The target is the acyl carrier protein of Novosphingobium sp. B1.

Target sequence: MTLPDYITRYLRNPLICPRQDRITDPLATWSDLGMHDGARDLARWEIAMLIEDETGCPMIADDVIEKWETLADVAEAAMWFEGVVV

Starting binder: VAKAYRDFSFSKADAKAVFRYLIRRFKELQQEKKKLKKKKKSKRAKERVKKIEKLLKRLKKFIVDLAEYIQKTSGDDYSEEEKLLKEVLAQ

Here is the predicted structure of the unmutated complex.
Amino acid sequence: MTLPDYITRYLRNPLICPRQDRITDPLATWSDLGMHDGARDLARWEIAMLIEDETGCPMIADDVIEKWETLADVAEAAMWFEGVVV
Amino acid sequence: VAKAYRDFSFSKADAKAVFRYLIRRFKELQQEKKKLKKKKKSKRAKERVKKIEKLLKRLKKFIVDLAEYIQKTSGDDYSEEEKLLKEVLAQ
Repeated sequence: MTLPDYITRYLRNPLICPRQDRITDPLATWSDLGMHDGARDLARWEIAMLIEDETGCPMIADDVIEKWETLADVAEAAMWFEGVVV
Repeated sequence: VAKAYRDFSFSKADAKAVFRYLIRRFKELQQEKKKLKKKKKSKRAKERVKKIEKLLKRLKKFIVDLAEYIQKTSGDDYSEEEKLLKEVLAQ
């Protein structure tokens, strides 16, 4: 289970993700990545918008986005929404 | 004394650098919102605007908190950050 390149590219900014060495760990939480509270909110919503733009899927509901805690959650979401779009 | 700010664990990043980045993202999201409002027609665009508005509210709160932290920890060299903060607060 791997992150799409467009999400990995977003996370490759050390101002967003201080623990660059943890980006390949699917169990890493936002806290494990060293993200401050503002970065976590920004990351969740921006990643959701990246998925929406890349896949063309319906707008991802806020309560779905708020459940994302790990990089595996994000990767699974991206795979799911890619599968929804024909 | 630095306020106990919940998540300022930036092992690699200067708080000022993060602040400037967040200000830039705030402005970029504002511009995206304005572009989408000009389109107005689609349900998708209206939903994106609402999502951006929620994100901007969250981001503004965090930017204000980070600015307070910088002001209290950076001595008198705060003028650029104060200008940027004022631009955000005017929104």

All structures and changes in binding described here are computed predictions, and none is confirmed by measurement.

The first mutant changes the binder's phenylalanine 62 to tryptophan, which is predicted to leave binding about as it is. On the binder's second helix, the larger ring still lies against target Asp37 and Gly38 but gives up His36. The starting design remains the running best.

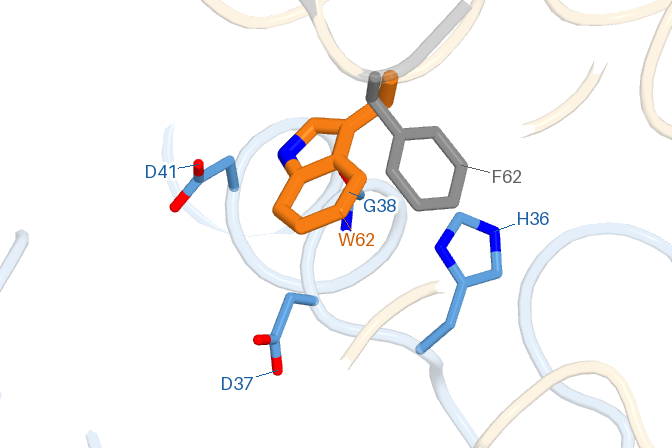
Phenylalanine 62 to tryptophan, with the old side chain gray, the new one orange, and target His36, Asp37, Gly38 and Asp41 blue. The close-ups each come from a single predicted structure, whose polar contacts are dashed; the text goes by what most predictions agree on, which may be fewer bonds.

Against the running best, the mutant with arginine 48 to methionine and leucine 55 to phenylalanine loses on predicted affinity. Both sit on the second helix. Phe55 keeps leucine's contacts with target Leu42 and Trp45, whereas Met48 forfeits salt bridges to target Glu52 and Asp53 and packing against Met49. The missing charge is a plausible cause, though neither edit is tested alone.

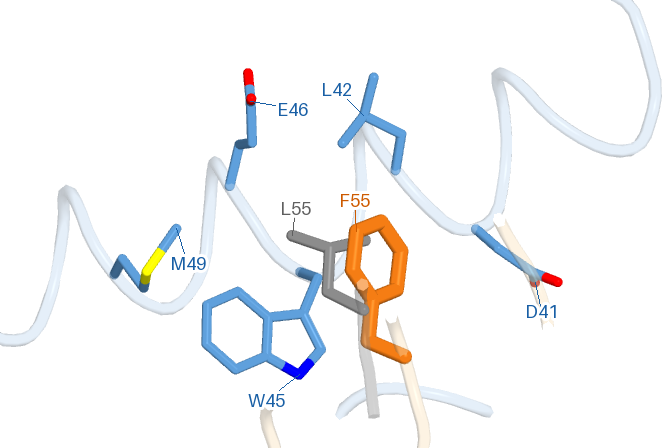
Leucine 55 to phenylalanine, beside target Leu42, Trp45 and Met49.

With arginine 25 to alanine and leucine 55 to valine, the binder is expected to hold the target less avidly. Alanine removes the first helix's salt bridge to target Glu46, while the shorter Val55 keeps target Trp45 but loses Leu42. Either loss could contribute.

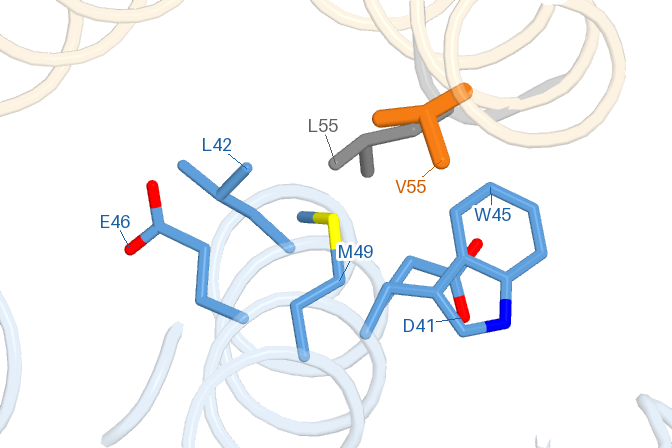
Leucine 55 to valine, with target Leu42, Trp45 and Glu46.

Changing phenylalanine 10 to leucine and serine 11 to leucine leaves modelled binding much the same. Contact with target His36 passes from one binder loop position to its neighbor, so one edit may offset the other.

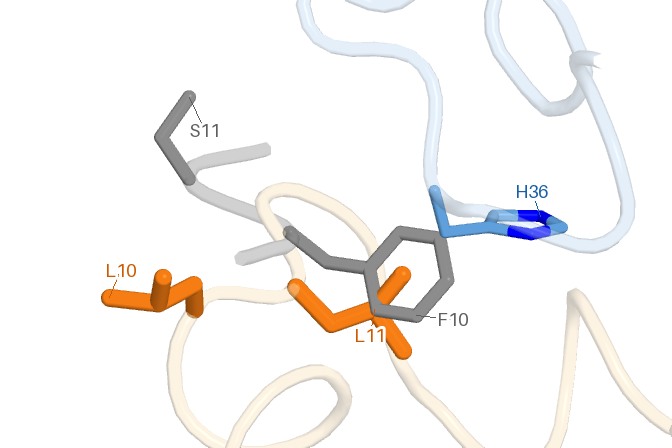
Phenylalanine 10 to leucine and serine 11 to leucine near target His36, with the old binder overlaid on the new pose.

The mutant pairing aspartate 7 to asparagine with lysine 54 to alanine roughly ties on computed affinity. In the loop, Asn7 drops a salt bridge to target Arg40 but also removes a like charge near target Asp37. On the second helix, Ala54 gives up the bridge to target Asp62. These effects may be small or may cancel.

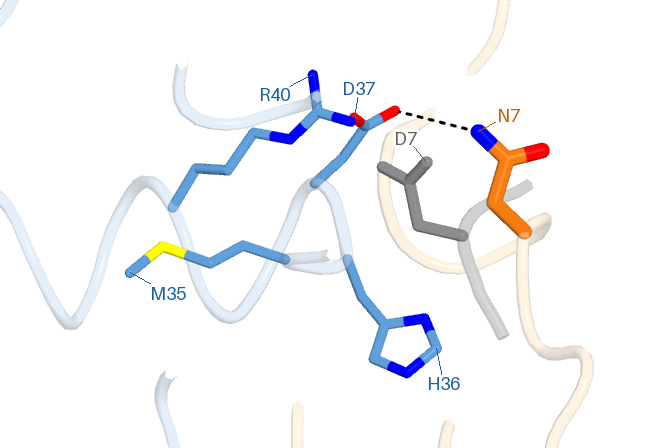
Aspartate 7 to asparagine, beside target His36, Asp37 and Arg40.

A mutant carrying arginine 6 to glutamate and aspartate 7 to leucine is expected to bind much as the running best does. Glu6 turns a salt bridge with target Asp37 into a meeting of like charges, and Leu7 finds no lasting partner. Such tolerance suggests that this loop's charge pairs contribute little.

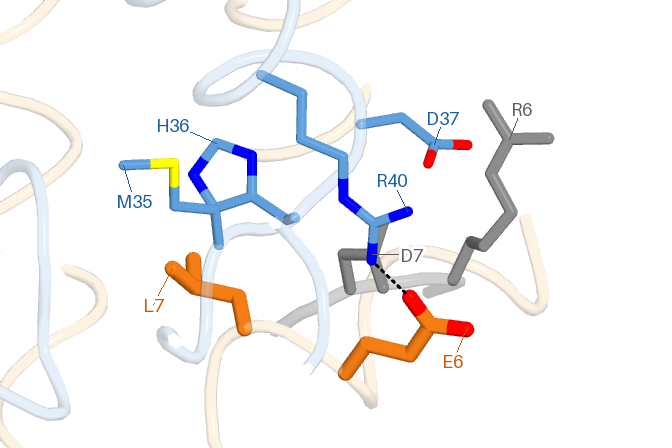
Arginine 6 to glutamate and aspartate 7 to leucine, near target His36, Asp37 and Arg40.

Editing leucine 29 to glutamine and glutamate 47 to lysine does little to predicted binding. Binder position 29 only grazes the target either way, and Lys47 loosens the contact with target Met59. Elsewhere, binder Leu55 gains target Glu46 and Met49, perhaps in compensation.

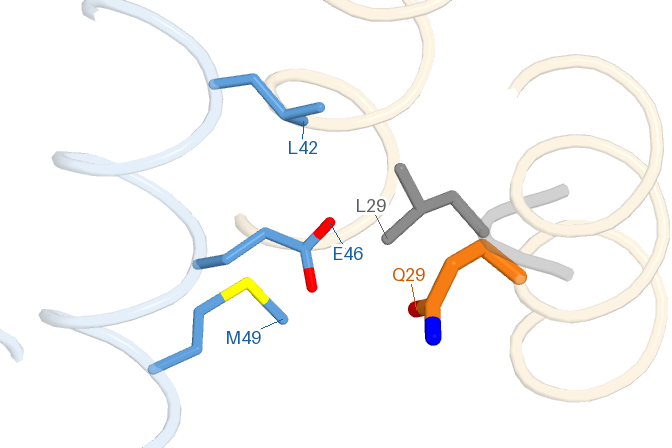
Leucine 29 to glutamine, with target Leu42, Glu46 and Met49.

Against the running best, the phenylalanine 10 to glutamine mutant comes out about level on modelled affinity. The ring's contact with target His36 disappears, as does binder Asp7's bridge to target Arg40. Again the loop's contacts look dispensable.

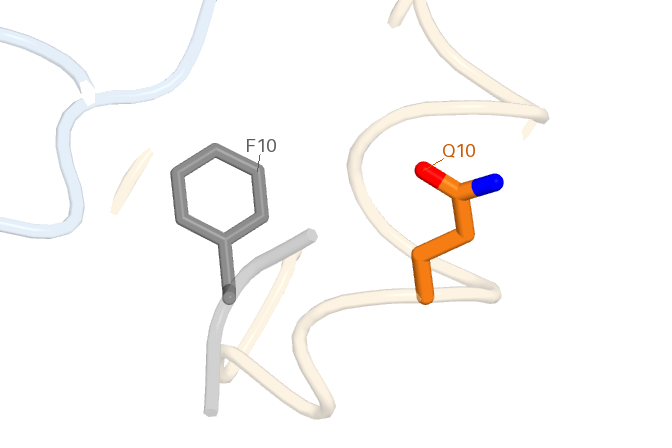
Phenylalanine 10 to glutamine, with the old binder overlaid on the new pose.

With aspartate 7 to asparagine and leucine 55 to methionine, the binder is predicted to bind about as avidly as before. Asn7 merely brushes the target, while Met55 keeps target Trp45 and trades Leu42 for Glu46 and Met49. This patch seems to accept more than one aliphatic shape.

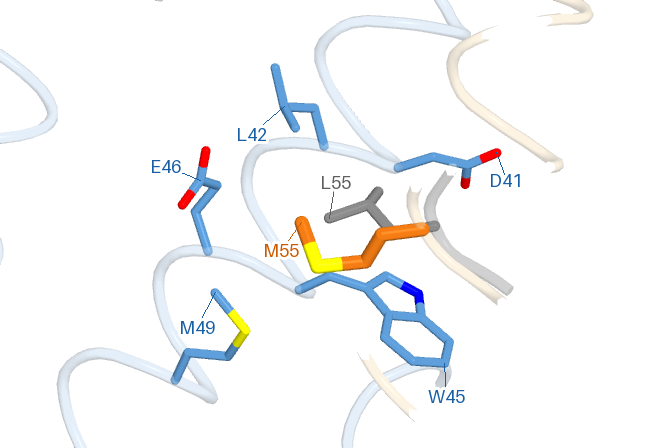
Leucine 55 to methionine, among target Leu42, Trp45, Glu46 and Met49.

Changing alanine 17 to arginine leaves computed binding essentially where it is. Both side chains only skim target Leu15 from the first helix, and the added charge finds no partner.

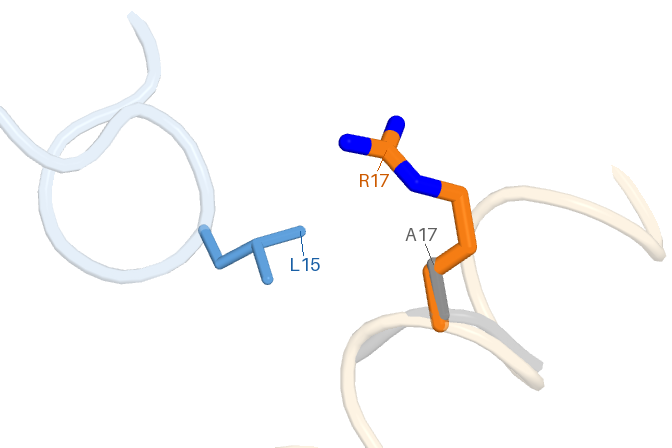
Alanine 17 to arginine, near target Leu15.

The lysine 51 to methionine mutant wins on predicted affinity and becomes the running best. On the second helix, lysine lies against target Trp45 and Met49, bridges to Glu52 and hydrogen bonds to the Ile60 backbone. Methionine keeps only the packing, while binder Leu55 shifts from target Leu42 to Glu46 and Met49. This greasy surface probably prefers an uncharged neighbor, since stripping water from a lysine can cost more than its polar bonds repay.

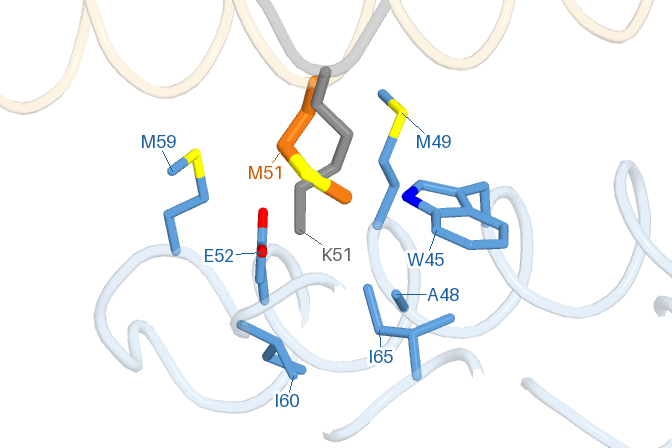
Lysine 51 to methionine, with target Trp45, Met49, Glu52 and Ile60.

Built on Met51, the mutant with aspartate 7 to threonine and arginine 48 to glycine is expected to bind far less avidly. No reliable complex emerges, so its contacts are unknown. Glycine cannot reproduce Arg48's packing against target Met49 or its bridge to Asp53, and it tends to destabilize helices. Given the earlier tolerance at position 7, Gly48 is the likelier cause.

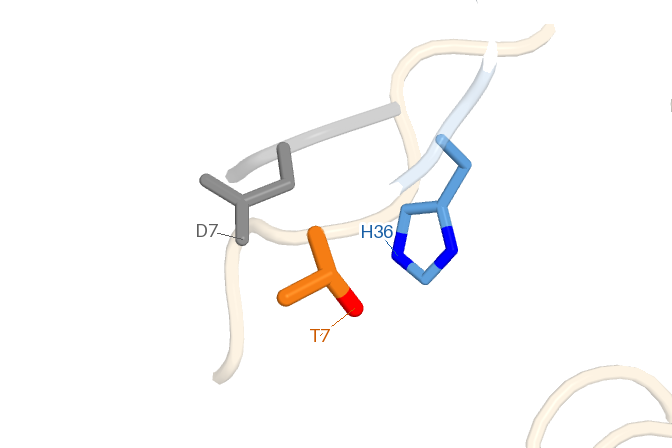
Aspartate 7 to threonine, beside target His36.

Together, arginine 25 to leucine and arginine 48 to glutamate greatly weaken predicted binding. The binder cannot be placed with confidence. The arginines pair with target Glu46 and Asp53 in the running best, so removing both and presenting an acid to this acidic surface probably spoils the charge match.

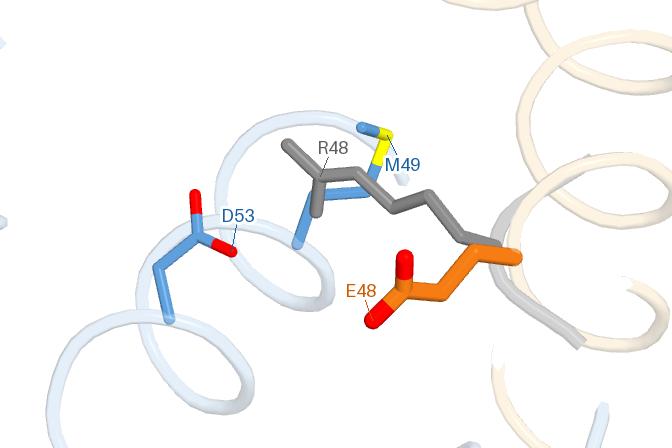
Arginine 48 to glutamate near target Met49 and Asp53, with the mutant overlaid on the earlier pose.

Against the running best, the lysine 54 to tyrosine mutant loses heavily on computed affinity. Tyrosine keeps target Trp45 but loses the Asp62 salt bridge, and binder Glu47 loses its hydrogen bond to the target's Met59 backbone. The bridge alone does not explain this, since the earlier Ala54 mutant lacks it and ties. The ring's bulk may matter, or the bridge may count for more once Lys51 is gone.

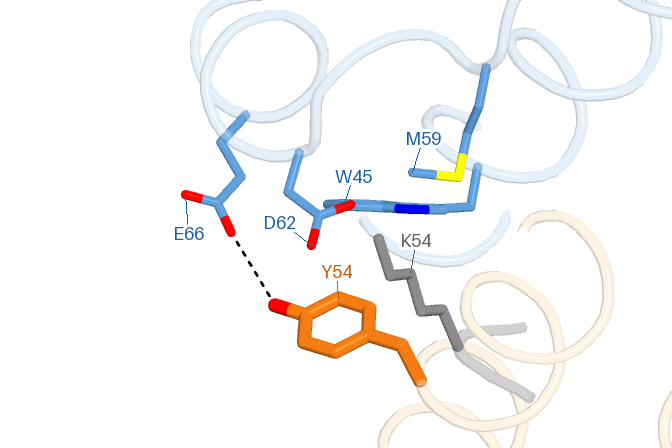
Lysine 54 to tyrosine, with target Trp45, Met59 and Asp62.

The mutant with valine 18 to isoleucine and phenylalanine 62 to lysine is predicted to bind much less avidly. Its placement is uncertain. In the running best, Val18 rests against target Leu15, and Phe62 covers target Gly38 and Ala39. Replacing that nonpolar cover with a charge looks more disruptive than adding a methyl group at 18, but the edits are not separated.

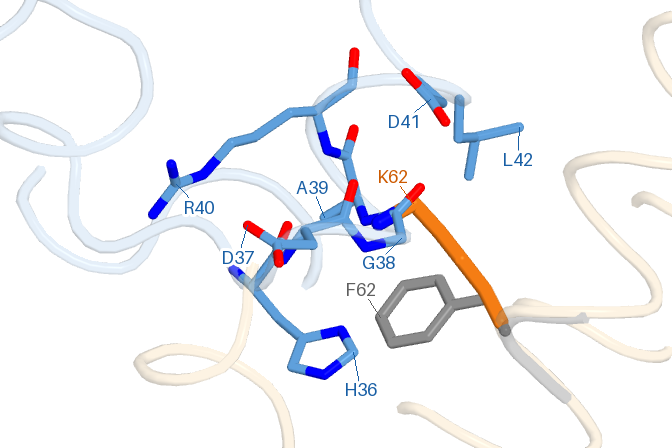
Phenylalanine 62 to lysine near target Gly38, Ala39 and Leu42, with the mutant overlaid on the earlier pose.

Changing leucine 29 to glutamate and leucine 55 to glutamine sharply weakens modelled binding. The binder shifts, with Glu29 near the like charge of target Asp53. Gln55 hydrogen bonds to target Glu52 but leaves Trp45 and Glu46, and binder Tyr21 comes off target Leu15 and Ile16. Repulsion and lost hydrophobic packing may both contribute.

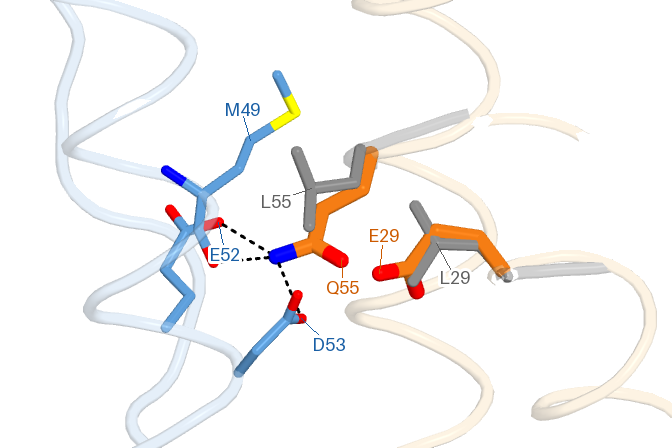
Leucine 29 to glutamate and leucine 55 to glutamine near target Met49, Glu52 and Asp53, with the old binder overlaid on the new pose.

The mutant combining arginine 58 to isoleucine with phenylalanine 62 to leucine roughly ties on predicted affinity and is not carried forward. Ile58 retains target Asp41 and Trp45, Leu62 retains target Gly38, and both reach Leu42. Packing seems sufficient here, without a charge at 58 or a ring at 62.

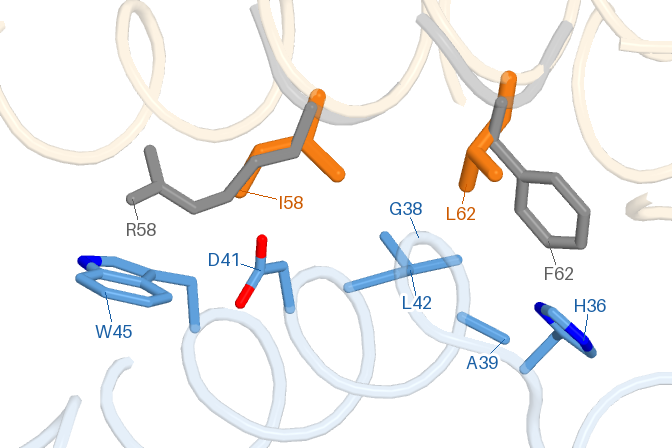
Arginine 58 to isoleucine and phenylalanine 62 to leucine, with target Gly38, Asp41, Leu42 and Trp45.

With glutamate 47 to glutamine and leucine 59 to alanine, the binder is expected to bind more avidly, and both edits join the running best. Gln47 exchanges a hydrogen bond to the target's Met59 backbone for bonds to Glu52 and the Cys57 backbone, and lies against Pro58 as well as Met59. Its neutral amide can donate hydrogen bonds, which plausibly suits this acidic region. Ala59 largely withdraws from target Leu42, and its share in the result is unknown.

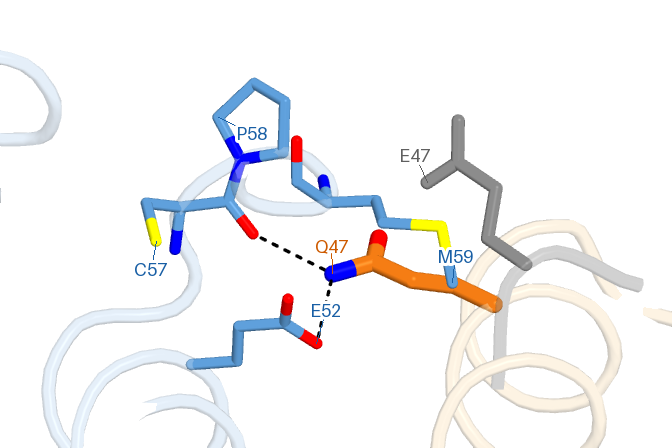
Glutamate 47 to glutamine, with target Glu52, Cys57, Pro58 and Met59.

Editing arginine 48 to lysine and leucine 55 to valine strengthens predicted binding, and both edits are kept. Lys48 preserves the contact with target Met49 and the bridge to Asp53, and now packs against that aspartate too. Val55 meets the same target residues as leucine, Trp45, Glu46 and Met49, so the contacts explain little of the gain. Valine's earlier loss may reflect the accompanying Ala25 or its different neighbors.

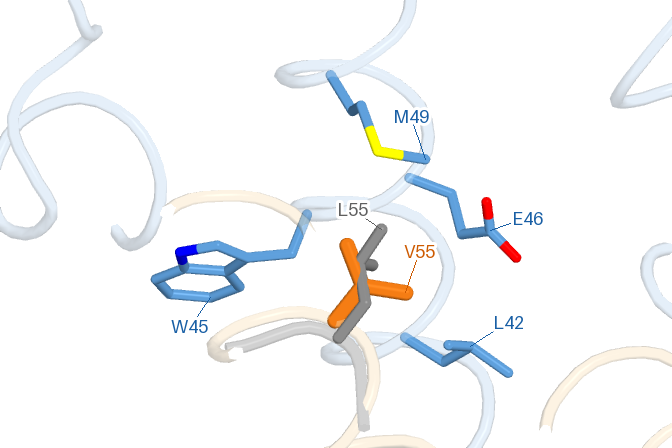
Leucine 55 to valine, among target Leu42, Trp45, Glu46 and Met49.

The best design overall carries Gln47, Lys48, Met51, Val55 and Ala59, and is predicted to bind far better than the start, with a confidently modelled interface.

Final binder: VAKAYRDFSFSKADAKAVFRYLIRRFKELQQEKKKLKKKKKSKRAKQKVKMIEKVLKRAKKFIVDLAEYIQKTSGDDYSEEEKLLKEVLAQ

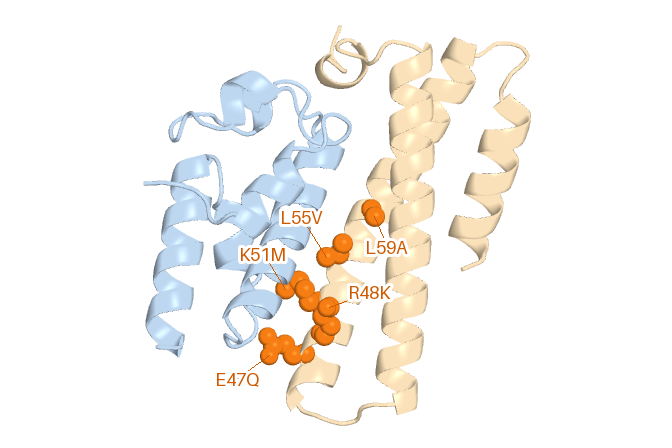
The final complex, with the target pale blue, the binder pale orange and the side chains that differ from the start as orange spheres.

The predictions favor a binder whose second helix lays nonpolar side chains over target Trp45 and Met49, with methionine at 51, the only gain traced to a single edit, and an aliphatic residue at 55. Around that core they favor positive charges facing the target's acids: binder Arg25 to Glu46, Lys48 to Asp53 and Lys54 to Asp62. A neutral amide at binder position 47 appears to suit the target's Cys57 to Met59 loop, and a hydrophobic residue at 62 covers target Gly38. Binder Tyr21, against target Leu15 and Ile16, and binder Arg44, bonded to the target backbone, also line the interface but are untested.

The binder's loop positions 6, 7, 10 and 11 tolerate change, as does position 17. The predictions disfavor tyrosine at 54 and, on the evidence of paired edits only, loss of positive charge at 25 or 48, an acid at 29, and a polar or charged side chain at 55 or 62.